The binder, an antibody Fv, covered a surface of ferrous iron transport protein A from Desulfotomaculum sp. made up of a short helix, the loop following it and the neighboring strands. All structures and binding outcomes described here were predicted computationally, and none was measured.

Target: MHVGDRGQISGFSTYEPKKIRKLMSLGIYPGLLIRLLQVFPAYVFQVGYTQFAVDREIAREIQVTLTADKP

Starting design: VH: EVQLVESGPALVKPTQTLTLTCSFSGFSLNEEIDIFSWIRQPPGKALEWLALILTFEGKPYITYSSSLKTRLTISKDTSKSQVVLTMTNMDPVDTATYYCARVRPIREEGILIIGLWGRGTLVTVSS VL: QPVLTQPPSASGTPGQRVTISCSGSSSNIGSGAVSWYQQVPGTAPKLLIYGNDRRPSGVPDRFSGSKSATSASLAISGLQSEDEADYYCAANTVASGNFFVFGGGTKLTVL

Predicted starting complex, target first:
């Protein structure tokens, strides 16, 4: 995933219920549409007009499916 | 038309386990994401969020109120069109109206709204 | 204890403007979208404002919302007797460990 890519959170790389609850309590959930703005020094994602920043350890738990460009 | 109907016991004794069922109908089962939540309201007091179950591509994702997480279990049975909440070790302070709700995401904006509430069911915890 | 603080009551006379505040922090209000719910006594809540300032279909334009970094506000102009109800702000937030957080509610009386 490169800076500027758009995608949908498709799940988490963990299946542990308490890890999933922790990720969701951070406002991160499957189905959320995001755009990657930055990967260094932290991962920054845009959702609508807001942004959220996560460290690399949280970011690697987030699975993303890139969305195709619309015509 | 989407409808949510809560059912369960009106009276529970202290220490017992409460089981509430939310029957849902009238919405498309082919939606990519669906989200149900339980909220309660003690008489004359504020709303309190309890639990949420989100289904994305057939896989459930669950989260609970941090203060009540050891007492709560939420599940969804799509074949029965039901969401079930279980709450252990009931106490008189848990007396409340319990609401089932459907949460609708506006995924492009990161907005979650509680767009549909059931009528609620009053549960009284008393010896 | 609610994480979002609302005044316990508010009042106004018909035709006037009333504002209900919702105070929180940068971690709940600042990081998420605010919604407002109206609850007529004896009934379930209903959605009044979402996305900080948007009205769903069927909500009169005399209801409006706004947000700052740590607070939100619901304004009701042209106050009517049917507006007498309890009003709750809500946010989905990362700071409390809860997916949703409600305010303590404000009882609005129309004099």
């Amino acid at each position: 995933m490169h800076v500027g890519d758009r995608g949908q959170i498709s799940g988490f790389s963990t299946y542990e219920p308490k890890k999933i609850r922790k990720l969701m309590s951070l406002g991160i959930y499957p189905g959320l549409l995001i755009r990657l703005l930055q990967v260094f020094p932290a991962y920054v994602f845009q959702v609508g007009y807001t942004q959220f920043a996560v460290d690399r350890e949280i970011a690697r738990e987030i699975q993303v499916t890139l969305t195709a460009d619309k015509p | 038309e989407v409808q949510l109907v809560e059912s369960g016991p009106a009276l529970v004794k202290p220490t017992q386990t409460l089981t509430l069922t939310c029957s849902f109908s009238g919405f498309s089962l082919n939606e990519e994401i669906d989200i149900f939540s339980w909220i309660r309201q003690p008489p004359g007091k504020a709303l309190e969020w309890l639990a949420l179950i989100l289904t994305f591509e057939g896989k459930p994702y669950i989260t609970y109120s941090s203060s009540l997480k050891t007492r709560l279990t939420i599940s969804k049975d799509t074949s029965k069109s039901q969401v079930v909440l279980t709450m252990t070790n009931m106490d008189p302070v848990d007396t409340a109206t319990y609401y089932c709700a459907r949460v609708r995401p506006i995924r492009e904006e990161g907005i979650l709204i509680i767009g549909l509430w059931g009528r609620g069911t009053l549960v009284t915890v008393s010896s | 204890q609610p994480v979002l603080t609302q005044p316990p009551s508010a009042s106004g006379t018909p035709g006037q403007r009333v504002t209900i505040s919702c105070s929180g922090s940068s971690s709940n209000i600042g990081s998420g979208a605010v919604s407002w719910y109206q609850q007529v006594p004896g009934t379930a809540p209903k959605l009044l404002i979402y996305g900080n300032d948007r009205r769903p279909s069927g909500v009169p334009d005399r209801f409006s919302g706004s947000k700052s970094a740590t607070s939100a506000s619901l304004a009701i102009s042209g106050l009517q007797s049917e507006d007498e109800a309890d009003y709750y702000c809500a946010a989905n937030t990362v700071a409390s460990g809860n997916f949703f957080v409600f305010g303590g509610g404000t009882k609005l009386t129309v004099l």

Residues are numbered sequentially along each chain. HC and LC mark the binder's heavy and light chains, and residues with neither label belong to the target. Each round was compared with the parent sequence, the best design up to that point.

## Round 1: HC position 105

Relative to the starting design, HC Pro105Leu in CDR-H3 strengthened the predicted association with the target. Proline had only grazed target Tyr29, whereas leucine rested against it. The longer nonpolar side chain probably covered the ring better, outweighing the loss of the contacts of HC Arg107 with Gly31 and HC Glu108 with Leu33. The mutation was carried forward.

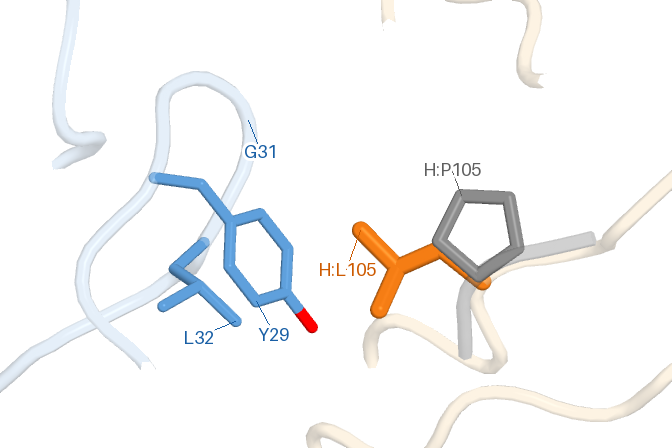
HC Pro105Leu beside target Tyr29, Gly31 and Leu32, with the old side chain gray, the new one orange and target residues blue. Here and below, any dashes link polar atoms that lie close in one sampled model; a bond that most other predictions lack is treated as absent in the text.

## Round 2: HC position 107

In the computational screen, HC Arg107Ala was predicted to leave binding about unchanged. Alanine touched target Leu33 as arginine had, suggesting that the long, charged side chain added little. Minor contacts shifted elsewhere, and the parent sequence stayed.

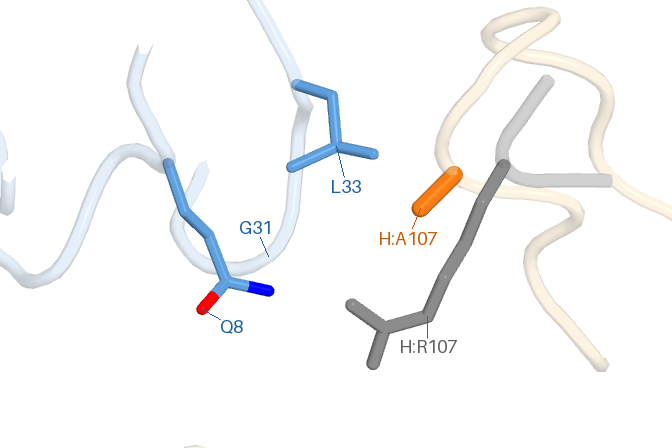
HC Arg107Ala with target Gln8, Gly31 and Leu33.

## Round 3: HC 56 and 107, LC 54

HC Phe56Leu/HC Arg107His/LC Arg54Val greatly weakened predicted binding. The variant could not be placed reliably on the target. In the parent sequence, HC Phe56 of CDR-H2 lay across Gln8, Ser10, Pro30 and Gly31, while HC Arg107 met Leu33 and LC Arg54 skimmed Tyr49. Losing the flat ring was a plausible cause, but was not tested alone.

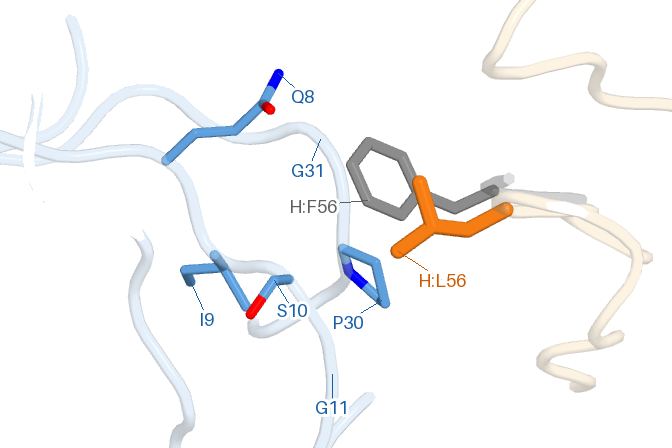
HC Phe56Leu, overlaid on the parent pose, with target Gln8, Ser10, Pro30 and Gly31.

## Round 4: HC 111, LC 30 and 94

The HC Ile111Tyr/LC Gly30Ala/LC Val94Lys form was expected to grip the target about as tightly as the parent sequence. HC Tyr111 gained faint contact with Tyr29 and Tyr49, and LC position 30 remained off the interface. LC Lys94 traded valine's nonpolar contact with Leu26 for glancing ones with Ser25, Thr50 and Gln51. Gains and losses may have canceled, and nothing was kept.

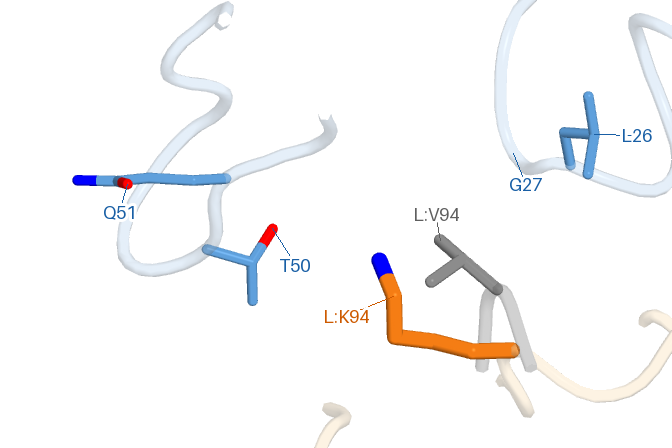
LC Val94Lys with target Leu26, Thr50 and Gln51.

## Round 5: HC 107 and 109

Relative to the parent sequence, HC Arg107Thr/HC Glu109Arg weakened the modeled association. HC Thr107 still met Leu33, but HC Arg109 only brushed Val47, Gly48 and Tyr49, whereas glutamate had lain against Tyr49. That looser fit may have contributed, although the mutations were not separated.

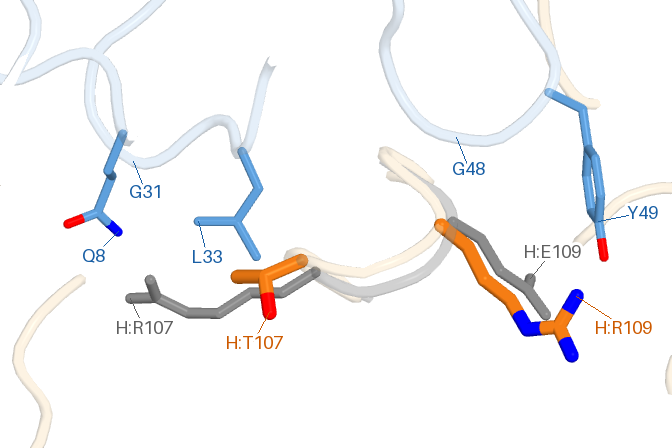
HC Arg107Thr/HC Glu109Arg with target Leu33, Gly48 and Tyr49.

## Round 6: HC 32 and 107, LC 95

HC Glu32Lys/HC Arg107Ala/LC Ala95Tyr was predicted to strengthen binding. HC Lys32 kept the hydrogen bond to Gln8, whose amide can partner either charge. HC Ala107 retained contact with Leu33 and added a backbone hydrogen bond to it, and HC Glu108 formed another with Gly48. LC Tyr95, like the alanine before it, made no persistent contact.

Closer main-chain pairing by CDR-H3 may explain the gain, but HC Arg107Ala alone had been neutral, so the credit belonged to the combination. All three mutations were carried forward.

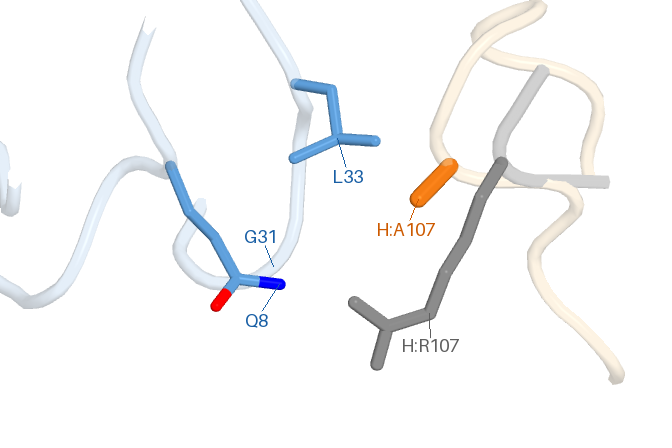
HC Arg107Ala with target Gln8, Gly31 and Leu33.

## Round 7: HC 61 and 112

HC Tyr61His/HC Leu112Ile weakened computed binding. In CDR-H2, HC Tyr61 had covered Gly11, Phe12, Met24 and Pro30, and the smaller, more polar histidine exchanged Gly11 for Ile20. HC Ile112 stayed against Tyr29. Both CDR-H3 backbone bonds, to Leu33 and Gly48, disappeared, which probably outweighed new contacts with Met24 and Arg21.

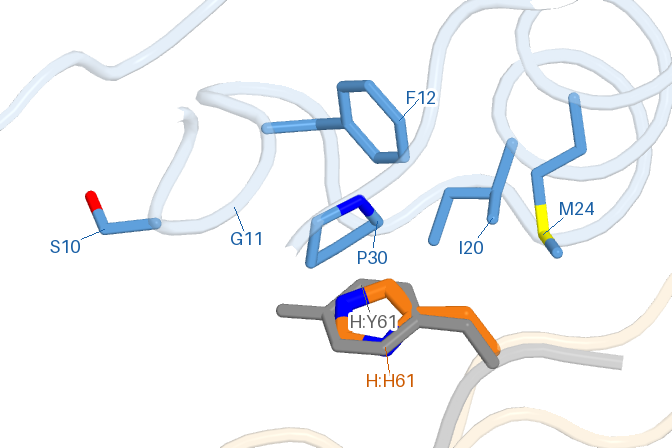
HC Tyr61His with target Gly11, Phe12, Ile20, Met24 and Pro30.

## Round 8: HC 107, LC 97

The HC Ala107Gly/LC Gly97Thr form was expected to grip the target far less tightly. HC Gly107 hardly reached Leu33, and the backbone bonds to Leu33 and Gly48 were lost. LC Thr97 grazed Ser25, as glycine had, while nearby light-chain contacts rearranged. Removing the HC Ala107 methyl group may have both reduced packing and made the loop too flexible to hold its pairing.

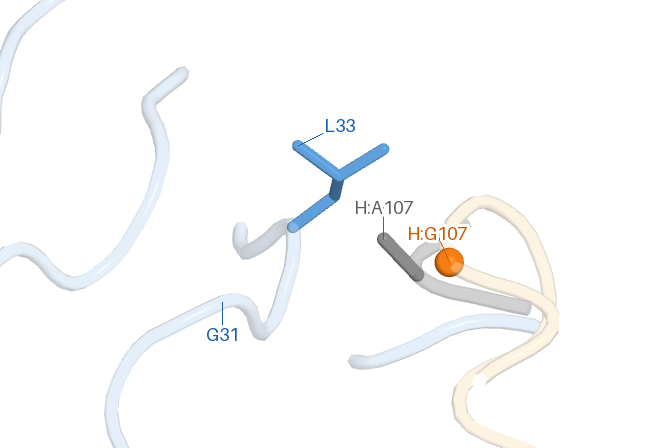
HC Ala107Gly with target Gly31 and Leu33.

## Round 9: HC 56 and 110, LC 54

HC Phe56Pro/HC Gly110Phe/LC Arg54Tyr greatly weakened the predicted association, leaving no dependable binding geometry. Proline removed the aromatic ring over Pro30 and Gly31. HC Gly110 had sat close to Tyr29, Leu32 and Val47, where phenylalanine might not fit, and LC Arg54 had been peripheral. The individual effects remained unresolved.

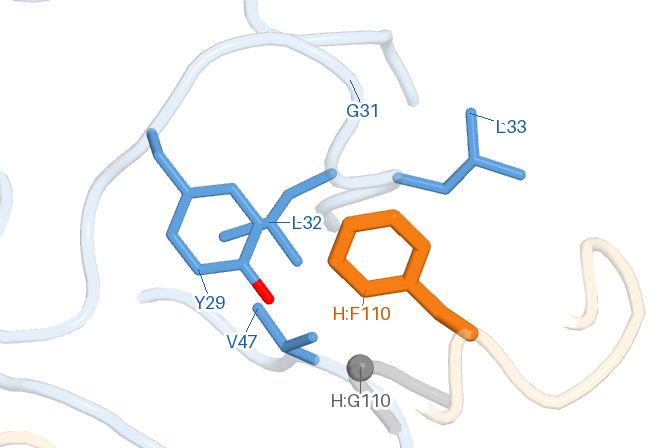
HC Gly110Phe, overlaid on the parent pose, with target Tyr29, Leu32 and Val47.

## Round 10: HC 56 and 61

In the screen, HC Phe56Tyr/HC Tyr61Ile was predicted to weaken binding sharply. HC Tyr56 kept the phenylalanine's contacts and added a hydrogen bond to Gln8. HC Ile61 held Phe12, Met24 and Pro30 but lost Gly11, and HC Lys69 came near the similarly charged Arg21. Repulsion and the missing ring at HC position 61 may have mattered, though the contacts did not fully explain so large a drop.

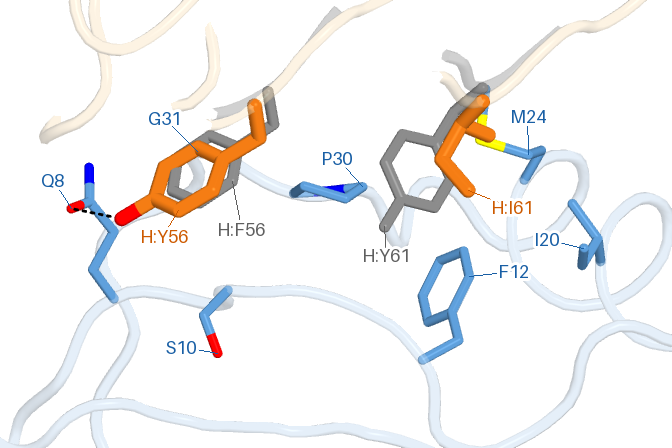
HC Phe56Tyr/HC Tyr61Ile with target Gln8, Ser10, Phe12, Met24 and Pro30.

## Round 11: LC 92 and 97

LC Asn92Gln/LC Gly97Phe in CDR-L3 strengthened modeled binding. Where glycine had merely skimmed Ser25, LC Phe97 lay along the target helix against Arg21, Lys22 and Ser25. An aromatic ring can cover the aliphatic stems of such basic side chains. LC Gln92 gained only faint contact with Tyr29.

LC Tyr95 now formed a backbone hydrogen bond with Ser25 and took over the Leu26 contact from LC Val94, while HC Tyr61 reached Ile20. The phenylalanine seemed the likelier contributor, but was not isolated. Both mutations were carried forward.

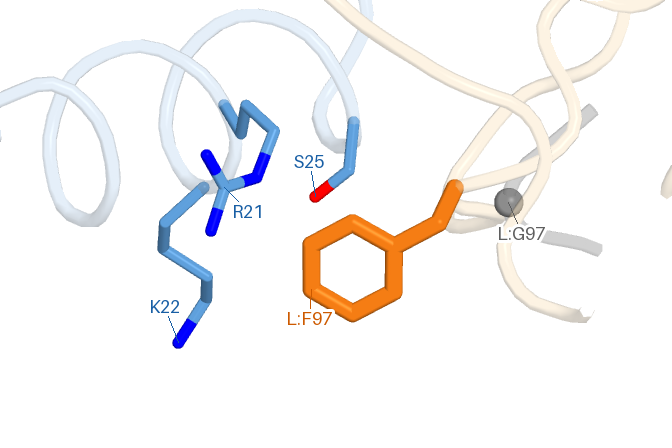
LC Gly97Phe with target Arg21, Lys22 and Ser25.

## Round 12: HC 61, LC 99

The HC Tyr61Gly/LC Phe99Leu form was expected to hold the target much more loosely. Glycine gave up the tyrosine's cover of Gly11, Phe12, Ile20 and Pro30. LC Leu99 only brushed Met24, whereas phenylalanine had pressed against Met24 and Tyr29. The CDR-L3 backbone bonds to Ser25 also vanished. New hydrogen bonds to Tyr29 apparently could not replace the lost nonpolar surface.

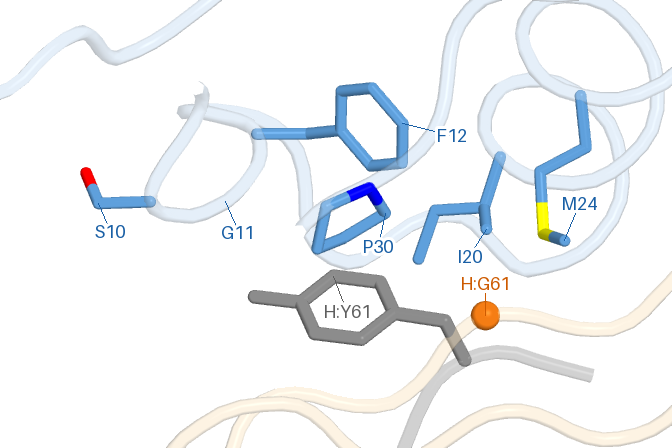
HC Tyr61Gly with target Gly11, Phe12, Ile20 and Pro30.

## Round 13: HC 115, LC 94

Relative to the parent sequence, HC Gly115Asp/LC Val94Lys did not appreciably alter the predicted association. HC position 115 stayed clear of the target. LC Lys94 replaced slight contacts with Ser25 and Leu26 by hydrogen bonds to Thr50 and the Gln51 backbone. Such bonds may only repay the cost of displacing water, and neither mutation was kept.

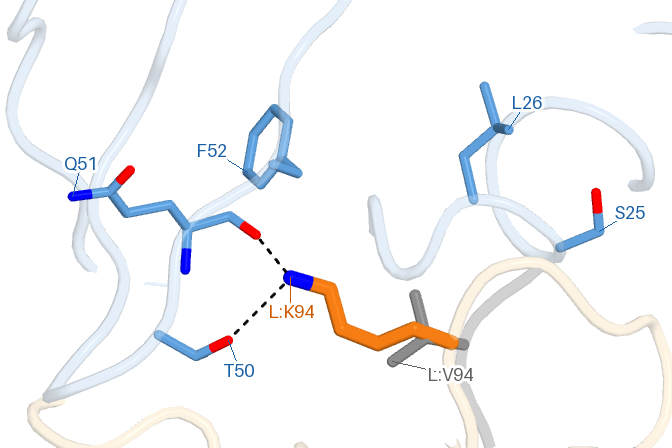
LC Val94Lys with target Ser25, Leu26, Thr50 and Gln51.

## Round 14: HC 56 and 107, LC 95

HC Phe56Glu/HC Ala107Val/LC Tyr95Phe was predicted to weaken binding severely. No credible complex emerged. Glutamate put a charge where a ring had covered Pro30 and Gly31, and branched valine could have disturbed the backbone pairing with Leu33. LC Tyr95, which had engaged Ser25 and Leu26, lost only its hydroxyl. No single cause could be assigned.

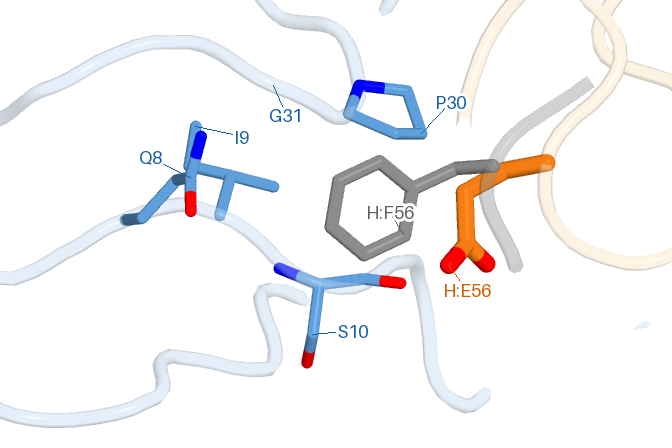
HC Phe56Glu, overlaid on the parent pose, with target Gln8, Ser10, Pro30 and Gly31.

## Round 15: HC 61 and 107

HC Tyr61Val/HC Ala107Phe greatly weakened computed binding. The variant's position on the target was too uncertain to read contacts from. Valine was probably too short to span Gly11, Phe12, Ile20 and Pro30, and a rigid ring may have crowded Leu33 where alanine had fitted.

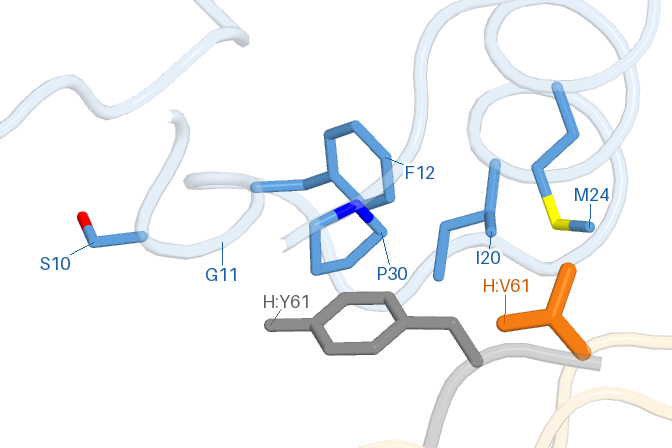
HC Tyr61Val, overlaid on the parent pose, with target Gly11, Phe12, Ile20 and Pro30.

## Round 16: HC 111 and 112, LC 95

The HC Ile111Val/HC Leu112Arg/LC Tyr95Glu form was expected to grip the target less tightly. HC position 111 remained out of contact, and HC Arg112 kept leucine's contact with Tyr29 while adding a hydrogen bond. LC Glu95 lost Leu26 and the backbone bond to Ser25, and its CDR-L3 neighbors lost contacts with Lys22, Met24 and Ser25. A carboxylate probably suited Leu26 poorly and loosened the loop.

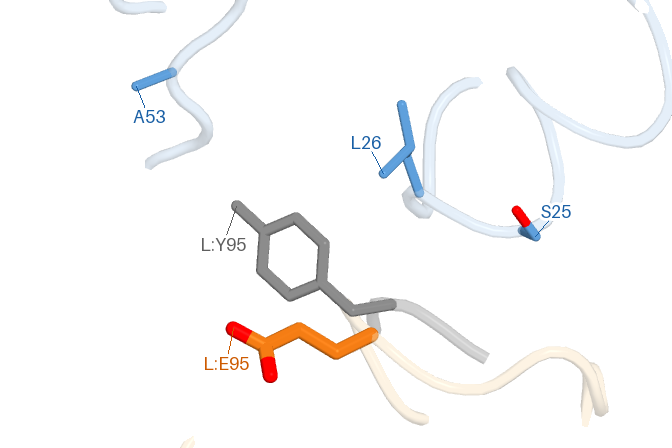
LC Tyr95Glu with target Ser25, Leu26 and Ala53.

## Round 17: HC 56, LC 96

Relative to the parent sequence, HC Phe56Trp/LC Ser96Arg weakened the modeled association. Tryptophan kept the phenylalanine's contacts and hydrogen-bonded to the Ser10 backbone. However, LC positions 95 and 96 both lost their backbone bonds to Ser25, LC Phe97 left Arg21, and HC Tyr61 left Gly11. A bulky cation near the helix's Arg21 and Lys22 may have unsettled CDR-L3, although the tryptophan could also have contributed.

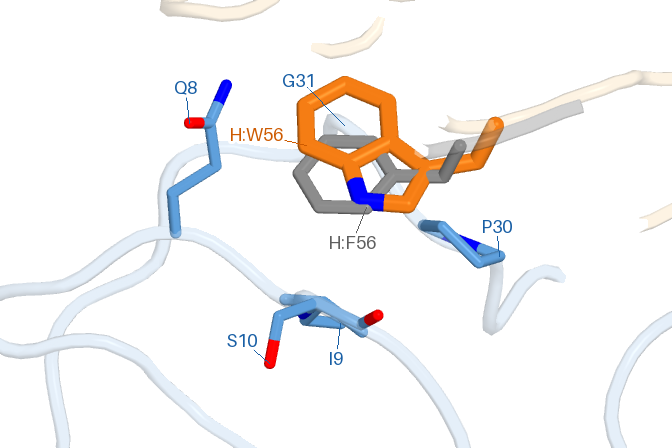
HC Phe56Trp with target Gln8, Ser10, Pro30 and Gly31.

## The final design and what the target favors

The best design was that of round 11, carrying HC Glu32Lys/Pro105Leu/Arg107Ala and LC Asn92Gln/Ala95Tyr/Gly97Phe. It was predicted to bind far better than the starting design, with moderate confidence in the modeled interface.

Final design: VH: EVQLVESGPALVKPTQTLTLTCSFSGFSLNEKIDIFSWIRQPPGKALEWLALILTFEGKPYITYSSSLKTRLTISKDTSKSQVVLTMTNMDPVDTATYYCARVRLIAEEGILIIGLWGRGTLVTVSS VL: QPVLTQPPSASGTPGQRVTISCSGSSSNIGSGAVSWYQQVPGTAPKLLIYGNDRRPSGVPDRFSGSKSATSASLAISGLQSEDEADYYCAAQTVYSFNFFVFGGGTKLTVL

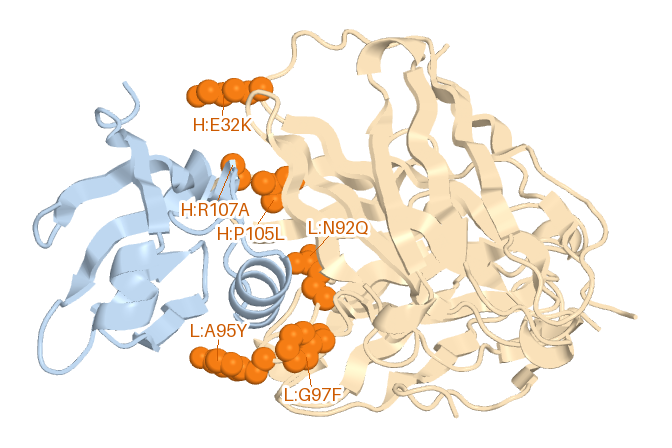
The final complex, with the target pale blue, the binder pale orange and side chains that differ from the start shown as orange spheres.

The predictions favored aromatic and aliphatic cover of the target's loop and helix. HC Phe56 lay over Gln8, Ser10, Pro30 and Gly31, and HC Tyr61 over Gly11, Phe12, Ile20 and Pro30. Every variant replacing either fared worse, though always alongside other mutations. Tyr29 was surrounded by HC Leu54, HC Leu105, HC Leu112 and LC Phe99, with HC Leu105 the only gain shown in isolation. On the helix, the favored design placed LC Phe97 against Arg21, Lys22 and Ser25, LC Tyr95 against Leu26, and LC Phe99 against Met24.

The predictions also favored main-chain pairing of HC Ala107 with Leu33, HC Glu108 with Gly48, and LC Tyr95 and LC Ser96 with Ser25. Gln8 accepted either glutamate or lysine at HC position 32 as a polar partner. With the caveat that these were tested in combination, they argued against shrinking the interface aromatics, placing glycine at HC position 107, introducing charge at LC positions 95 and 96, or trading packing and backbone pairing for extra side-chain hydrogen bonds.